Interviewer: An aromatic ring stands out at this site: a loop phenylalanine in the PH domain of sterol 3-beta-glucosyltransferase from Saccharomyces cerevisiae. The binder is a nanobody, numbered sequentially along its chain.

The target: SVKMSGNLNIRTKLIRSTRYWCVLKNHLFSMYTSSTELYFPVLTIDLREVQKIETQKHTLNGSATKTFKLYTDESTFKFNADSEFSAKSWVNALKKEQF

The starting nanobody: QVQLVESGGGVVQAGGSLRLSCAASGSTVSLLPMAWYRQAPGNVRRLVAAISADGRVTNYEDSVRGRFTISRDNAENTVSLQMNSLKPEDTAIYYCNVLGIYYRGRREYESWGQGTQVTVSS

Co-folded model of the target and the binder:
Amino acid sequence: SVKMSGNLNIRTKLIRSTRYWCVLKNHLFSMYTSSTELYFPVLTIDLREVQKIETQKHTLNGSATKTFKLYTDESTFKFNADSEFSAKSWVNALKKEQF
Amino acid sequence: QVQLVESGGGVVQAGGSLRLSCAASGSTVSLLPMAWYRQAPGNVRRLVAAISADGRVTNYEDSVRGRFTISRDNAENTVSLQMNSLKPEDTAIYYCNVLGIYYRGRREYESWGQGTQVTVSS
Repeated sequence: SVKMSGNLNIRTKLIRSTRYWCVLKNHLFSMYTSSTELYFPVLTIDLREVQKIETQKHTLNGSATKTFKLYTDESTFKFNADSEFSAKSWVNALKKEQF
Repeated sequence: QVQLVESGGGVVQAGGSLRLSCAASGSTVSLLPMAWYRQAPGNVRRLVAAISADGRVTNYEDSVRGRFTISRDNAENTVSLQMNSLKPEDTAIYYCNVLGIYYRGRREYESWGQGTQVTVSS
């Protein structure tokens, strides 16, 4: 069953900063162009291939804490959540599904 | 890790039919959308047909719509492409792979099998 879902802004070398509907189900983290058409994701990341998942450490102003990253062998996926709480919630959920 | 083996190609007359099969290994394949691609000599590999993880939604390149049918059997970890009314333009090496996935670790999603040759004579 779906463990978590919601909108995130995603940026990688391959993908311009774009807002996707993201779904965490089993060990798969999938990204869709719409929350109503969940059949053909643009991107799916197998979390078992992710080496590290971390929130970006905040500065004194706190704004950087809305970002989290997934590190793989050859690339880093950067996500911006709508809030610090959302970013931390995503990171906690993603870490649980790595194992 | 996901490994993909294509089969079922051959030589057939225009108007004929072939059924391609893709055997997949790895427990995660049943959770992923899958697709068939083809590559004609001197051309890039192009998407032909796609099927959702649960098998309920399909999509096709315009030139094959109505002639080709993609299907899957998640219990057997297989994906198939029924090709009817074949034309010389369908001549290509056909490959199966996961659809629309970018993740680190090239081995699973940038690895292609040998493919299976389809040759349609006029």

Designer: That ring is target F40, contacted by binder P33, A50, S52, V57 and L99. Every structure and change in binding here is predicted, not measured.

Interviewer: Binder N59 grazes target F40, and binder Y102 grazes target T44. Does N59W+Y102M sacrifice binding strength?

Designer: No, predicted strength is preserved, and the baseline stays. W59 still only grazes F40, and M102 brushes target L43 and T44, so neither seems to add much.

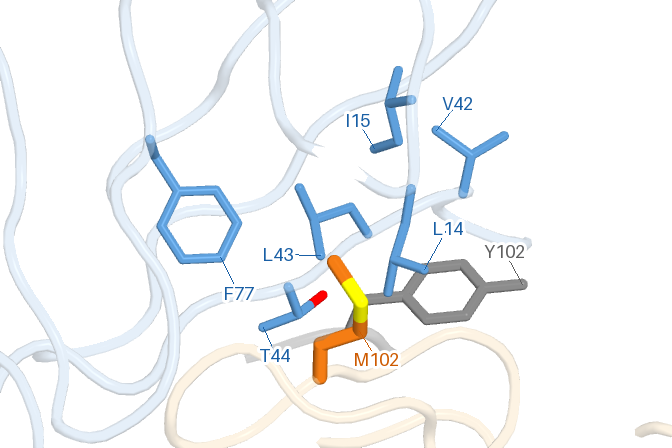
Y102M near target L43 and T44, with the old side chain gray, the new orange and target residues blue. These views use one predicted model apiece and draw its polar contacts as dashes; the text counts only contacts that most of the models share.

Interviewer: Binder T28 rests on target H27. Suppose someone swaps in T28R+Y102H. Is that an upgrade?

Designer: No, a predicted downgrade. The candidate has no reliable pose, and either swap could be responsible.

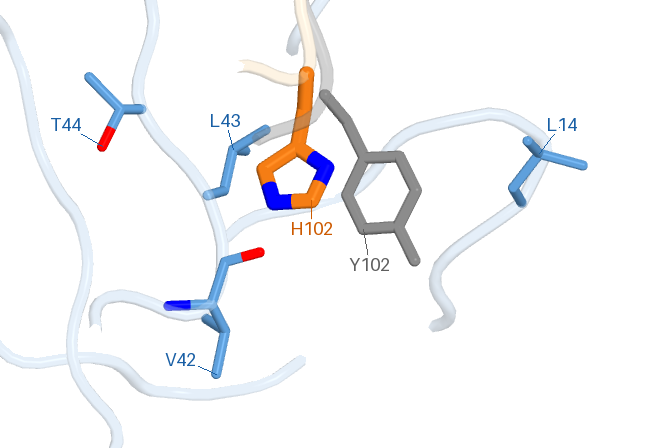
Y102H near target V42, L43 and T44.

Interviewer: Binder I51, in CDR2, hardly reaches target F40. Should I51A be considered a gain-of-binding variant?

Designer: No, predicted binding is neutral. Alanine keeps the faint contact, suggesting the larger side chain contributes little.

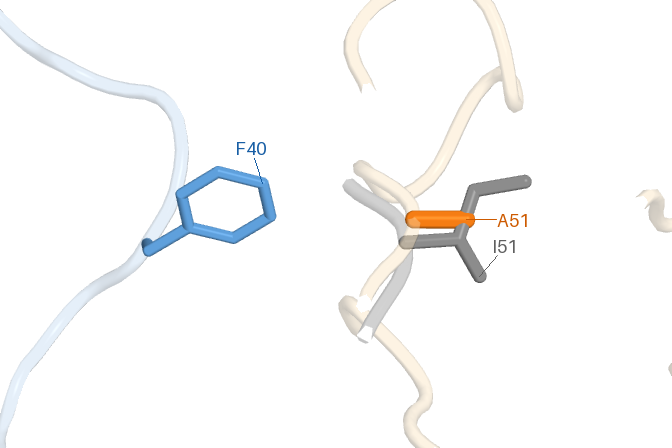
I51A beside target F40.

Interviewer: In CDR3, G100 skims target P41 and V42. Does G100N sacrifice strength?

Designer: No, it holds in the prediction. N100 hydrogen-bonds to P41's backbone, leans on V42 and pairs backbones with target T44. These contacts bring no clear advantage, so glycine stays.

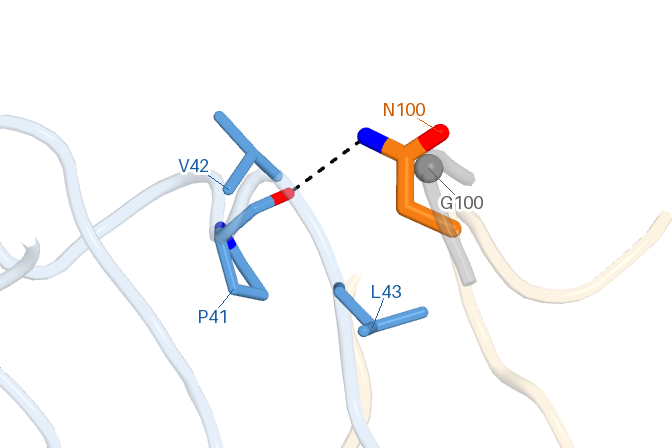
G100N beside target P41, V42 and L43.

Interviewer: Binder L31 lies against target L28, while Y102 still grazes target T44. Would L31P+Y102G be an upgrade?

Designer: No, a modelled downgrade, without a dependable pose. Proline may distort CDR1, or glycine may loosen CDR3.

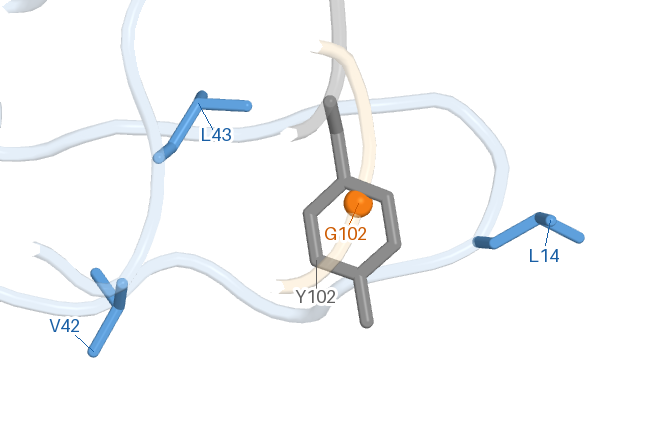
Y102G near target L14, V42 and L43.

Interviewer: Binder L32 lightly touches target L28 and T44. Is L32A a gain-of-binding variant?

Designer: No, it loses predicted binding and a reliable pose. Leucine's bulk probably fills space or supports CDR1 more than those light contacts suggest.

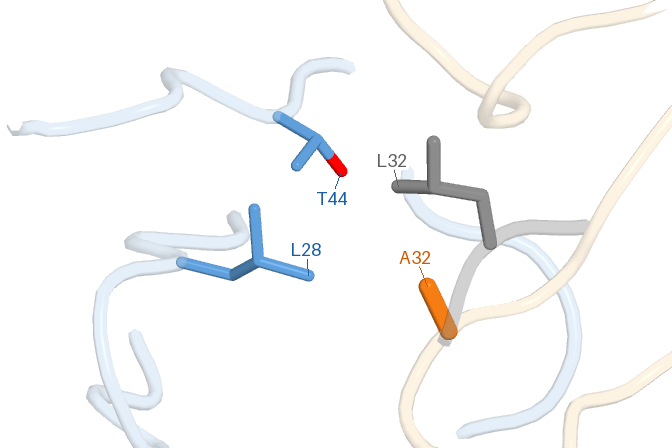
L32A near target L28 and T44.

Interviewer: Binder T28 sits on target H27, and binder I101 brushes the target strand at V42, L43 and T44. Does T28I+I101L sacrifice strength?

Designer: No, predicted strength improves, making this the baseline. I28 keeps the H27 contact. Binder L101 and L32 settle against T44, and binder G100 and Y102 hydrogen-bond to it, backbone to backbone. Better strand pairing may explain the gain, though neither swap is isolated.

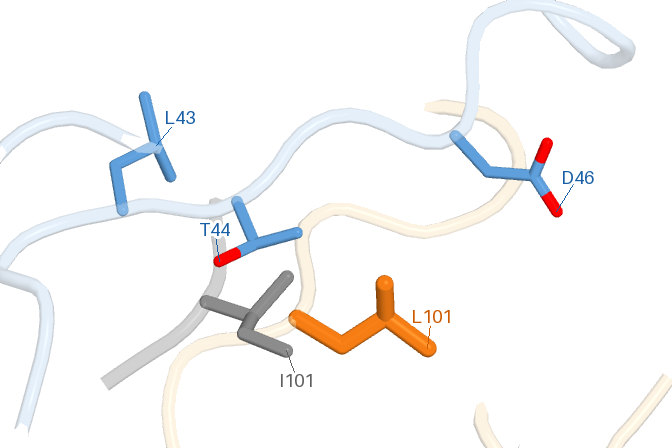
I101L beside target L43, T44 and D46.

Interviewer: Binder L31 contacts target L28, and binder R106 makes a salt bridge with target E74. Suppose we take L31Y+R106K. An upgrade?

Designer: Yes, a predicted upgrade, and both swaps carry forward. Y31 lies against target N26, while binder I28 moves from target H27 to L28 and D46. K106 has no steady contact, and binder S52 leaves target F40. Perhaps the reseated CDR1 outweighs those losses.

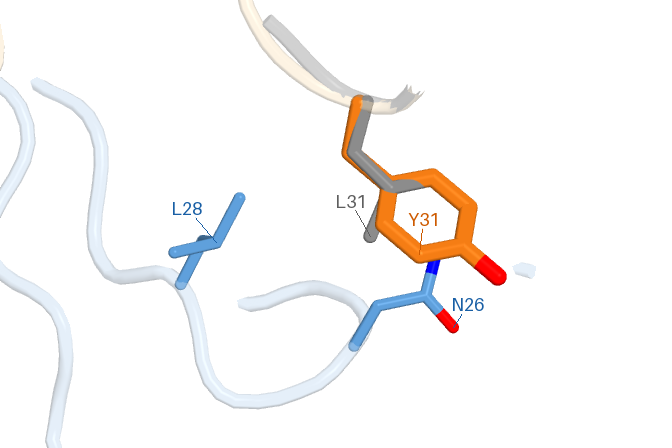
L31Y beside target N26 and L28.

Interviewer: With binder I28 on target L28 and D46, and Y31 on target N26, does I28N+Y31A gain binding?

Designer: No, it loses heavily in the prediction, with no convincing pose. Together the swaps remove much of the nonpolar surface that probably anchors CDR1.

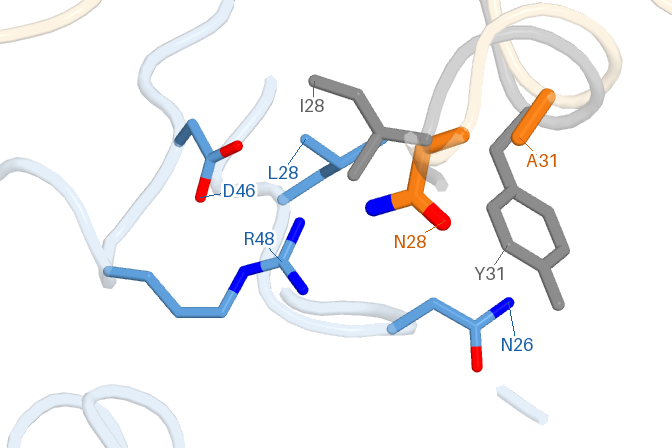
I28N+Y31A near target N26, L28, D46 and R48.

Interviewer: Binder S30 has no lasting target contact. Does S30N sacrifice strength?

Designer: Yes, a great deal of predicted strength. N30 makes no steady contact either, but the pose shifts. Binder L101 and Y102 gain contacts on the target strand, while binder S27 loses its hydrogen bond to target R48, I28 leaves target D46, and G100 unpairs from target T44. Serine may help shape CDR1.

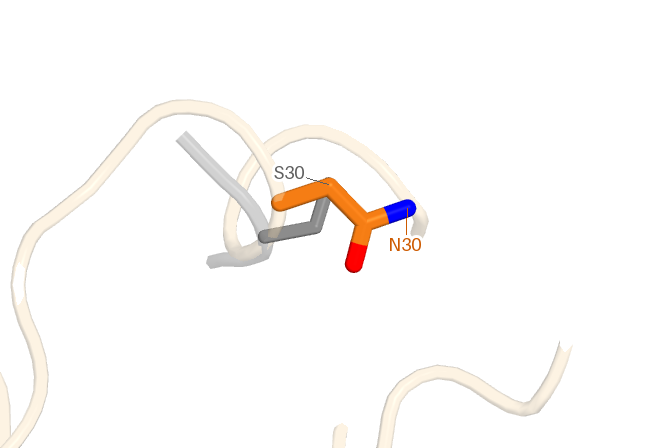
S30N, with no target residue close enough to draw.

Interviewer: Binder Y31 meets target N26, and L32 meets target L28 and T44. Would Y31F+L32R be an upgrade?

Designer: No, a large predicted downgrade, leaving the pose uncertain. A charge probably suits that leucine contact poorly, though losing tyrosine's hydroxyl could also matter.

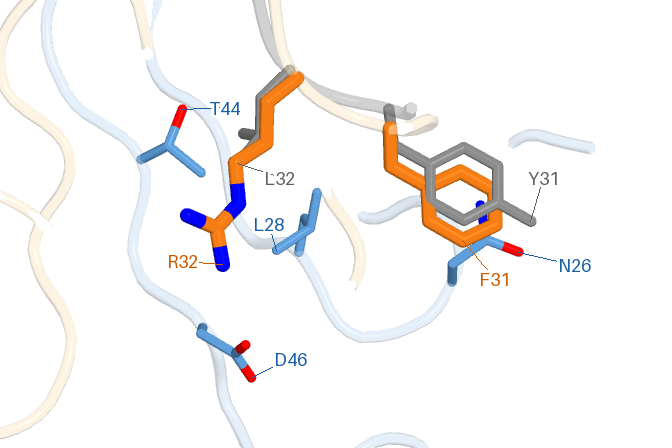
Y31F+L32R near target N26, L28, T44 and D46.

Interviewer: Binder A50 sits against target F40, and D54 grazes target Y39. Should A50M+D54W count as gaining binding?

Designer: No, modelled binding falls sharply, and no trustworthy pose emerges. Both side chains grow, so either might crowd the aromatic loop.

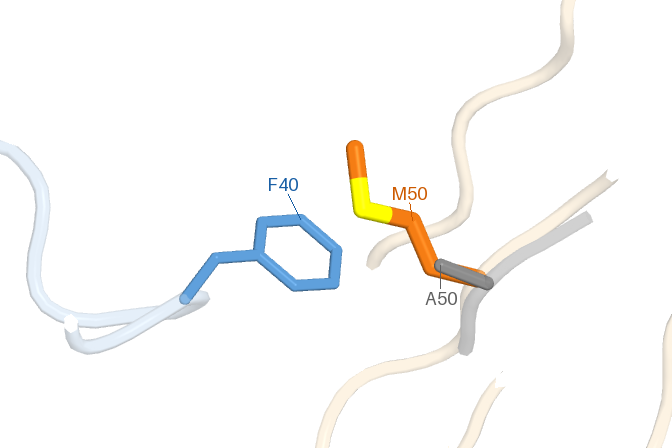
A50M beside target F40.

Interviewer: Binder L99 also contacts target F40. Does L99M sacrifice strength?

Designer: Yes, predicted strength drops. Methionine keeps that contact, so contacts don't explain it. Branched, less flexible leucine may fit the ring better.

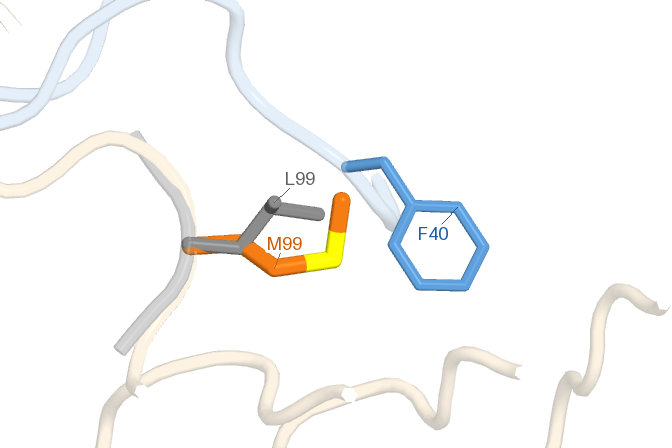
L99M beside target F40.

Interviewer: Binder S52 touches target Y39, and G100 pairs backbones with target T44. Suppose someone tries S52L+G100Q. An upgrade?

Designer: No, a steep predicted downgrade, with no reliable pose. Crowding is plausible at either position, although position 100 tolerates asparagine in the starting design.

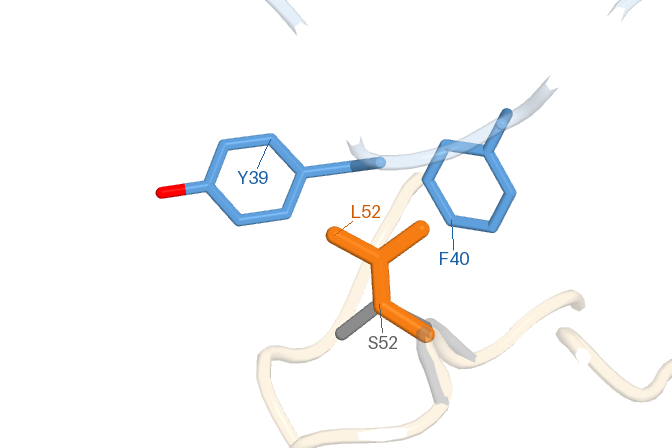
S52L laid onto the earlier design's pose, beside target Y39 and F40.

Interviewer: Binder G105 only skims target E74. Is G105P a gain-of-binding variant?

Designer: Yes, it gains predicted binding and becomes the baseline. P105 rests on E74, binder Y102 trades target L43 for I45 and S75, and binder S52 regains target F40. Proline probably holds CDR3 in a suitable bend.

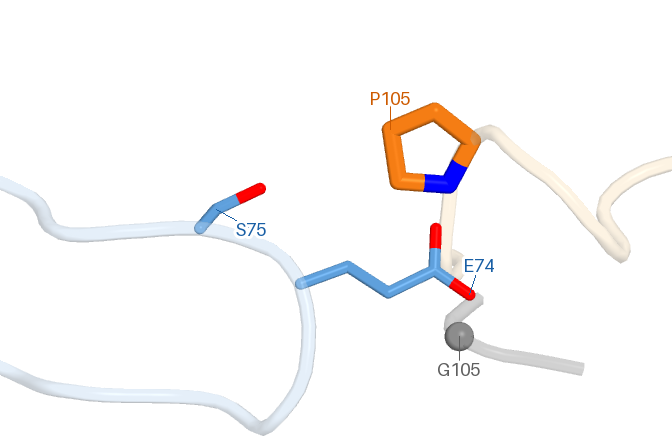
G105P beside target E74 and S75, with the old binder laid onto the new pose.

Interviewer: Binder S30 still lacks a steady contact, and I51 grazes target F40. Does S30N+I51A sacrifice strength?

Designer: Yes, the prediction is weaker. Contacts at both positions are unchanged, but binder Y102 leaves target I45 and S75. Their earlier solo results make S30N the likelier cause.

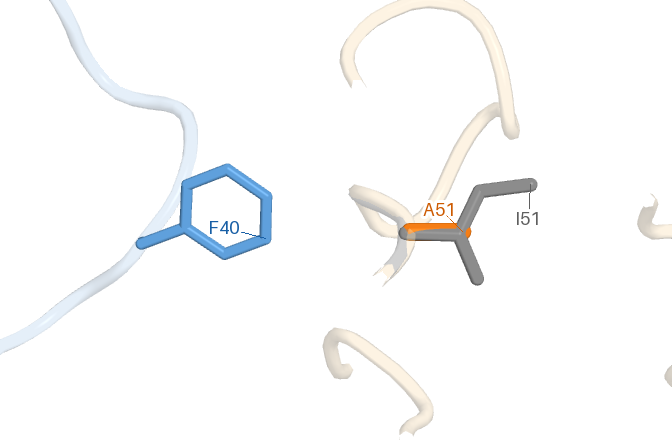
I51A, from S30N+I51A, beside target F40.

Interviewer: Binder Y103, originally on target I45, now has no steady contact, and I51 still grazes target F40. Would I51A+Y103V be an upgrade?

Designer: Yes, a predicted upgrade, and the new baseline. A51 still skims F40 and V103 holds no contact, while binder Y31 adds target L28. The contacts don't explain how the swaps help. I51A's earlier neutrality points to Y103V without isolating it.

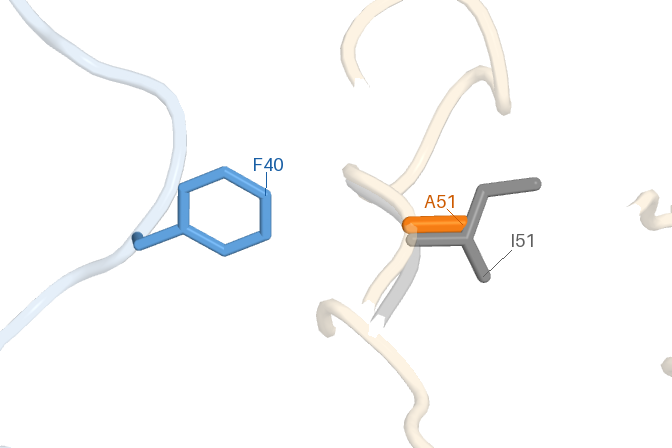
I51A, from I51A+Y103V, beside target F40.

Interviewer: Binder P105 rests on target E74. Should P105V be considered a gain?

Designer: No, it loses much predicted binding. V105's backbone hydrogen-bonds to E74, but binder R104 and K106 stop packing there, and Y102 leaves target S75. Proline's backbone constraint seems to position its neighbours.

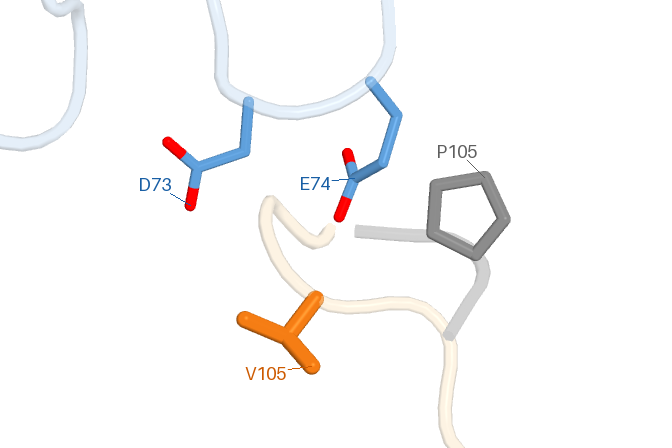
P105V beside target D73 and E74, with the old binder laid onto the new pose.

Interviewer: Binder L32 contacts target L28 and T44, and P105 contacts target E74. Does L32I+P105L sacrifice strength?

Designer: Yes, severely in the prediction, with no dependable pose. Losing proline could suffice, though isoleucine's different branching may also fit poorly.

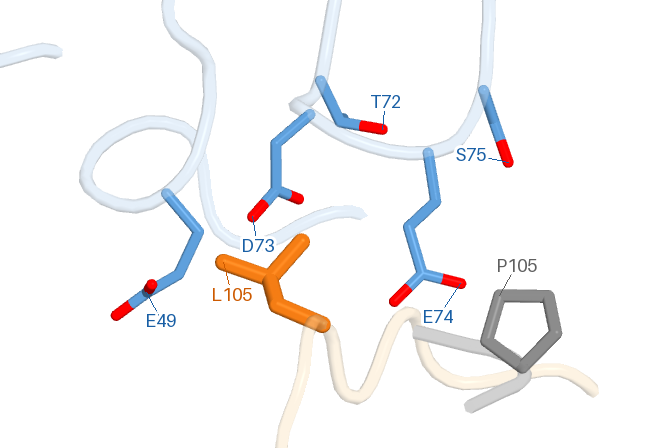
P105L laid onto the earlier design's pose, near target D73, E74 and S75.

Interviewer: Which design comes out best?

Designer: The one carrying T28I+L31Y+I51A+I101L+Y103V+G105P+R106K. It has a confident modelled interface and far better predicted binding than the start.

Its sequence: QVQLVESGGGVVQAGGSLRLSCAASGSIVSYLPMAWYRQAPGNVRRLVAAASADGRVTNYEDSVRGRFTISRDNAENTVSLQMNSLKPEDTAIYYCNVLGLYVRPKREYESWGQGTQVTVSS

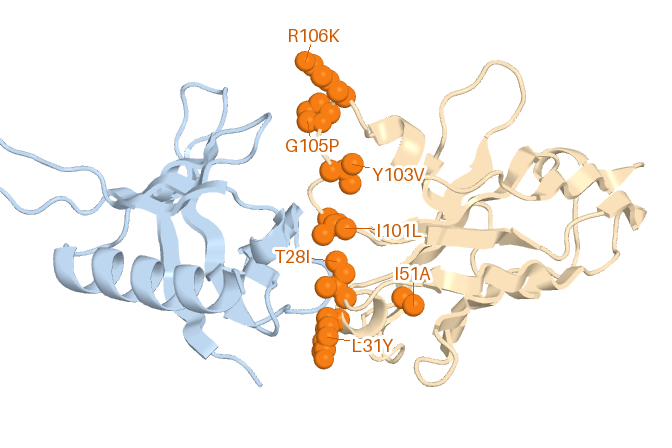
The final complex, target pale blue and binder pale orange, with side chains that differ from the start as orange spheres.

Interviewer: So what does this target want from a binder?

Designer: Around target Y39 and F40, the predictions favor small binder residues, A50 and S52, alongside nonpolar P33, V57 and L99. Around target N26 and L28, they favor substantial hydrophobic or aromatic side chains, binder I28, Y31 and L32, with S27 hydrogen-bonding to target R48.

At target T44, they favor backbone pairing through binder G100 and Y102, with L101 packed alongside. That tyrosine also contacts target I45 and F77 and hydrogen-bonds to target T72 and S75. The acidic loop suits a proline bend between basic residues: binder R104 forms a salt bridge with target D73, while P105 and K106 lie against target E74.

The predictions argue against shrinking L32, putting asparagine at 30 or methionine at 99, and giving up P105. Less certainly, since those swaps come in pairs, they disfavor stripping CDR1's nonpolar surface or adding bulk beside the target's aromatic loop.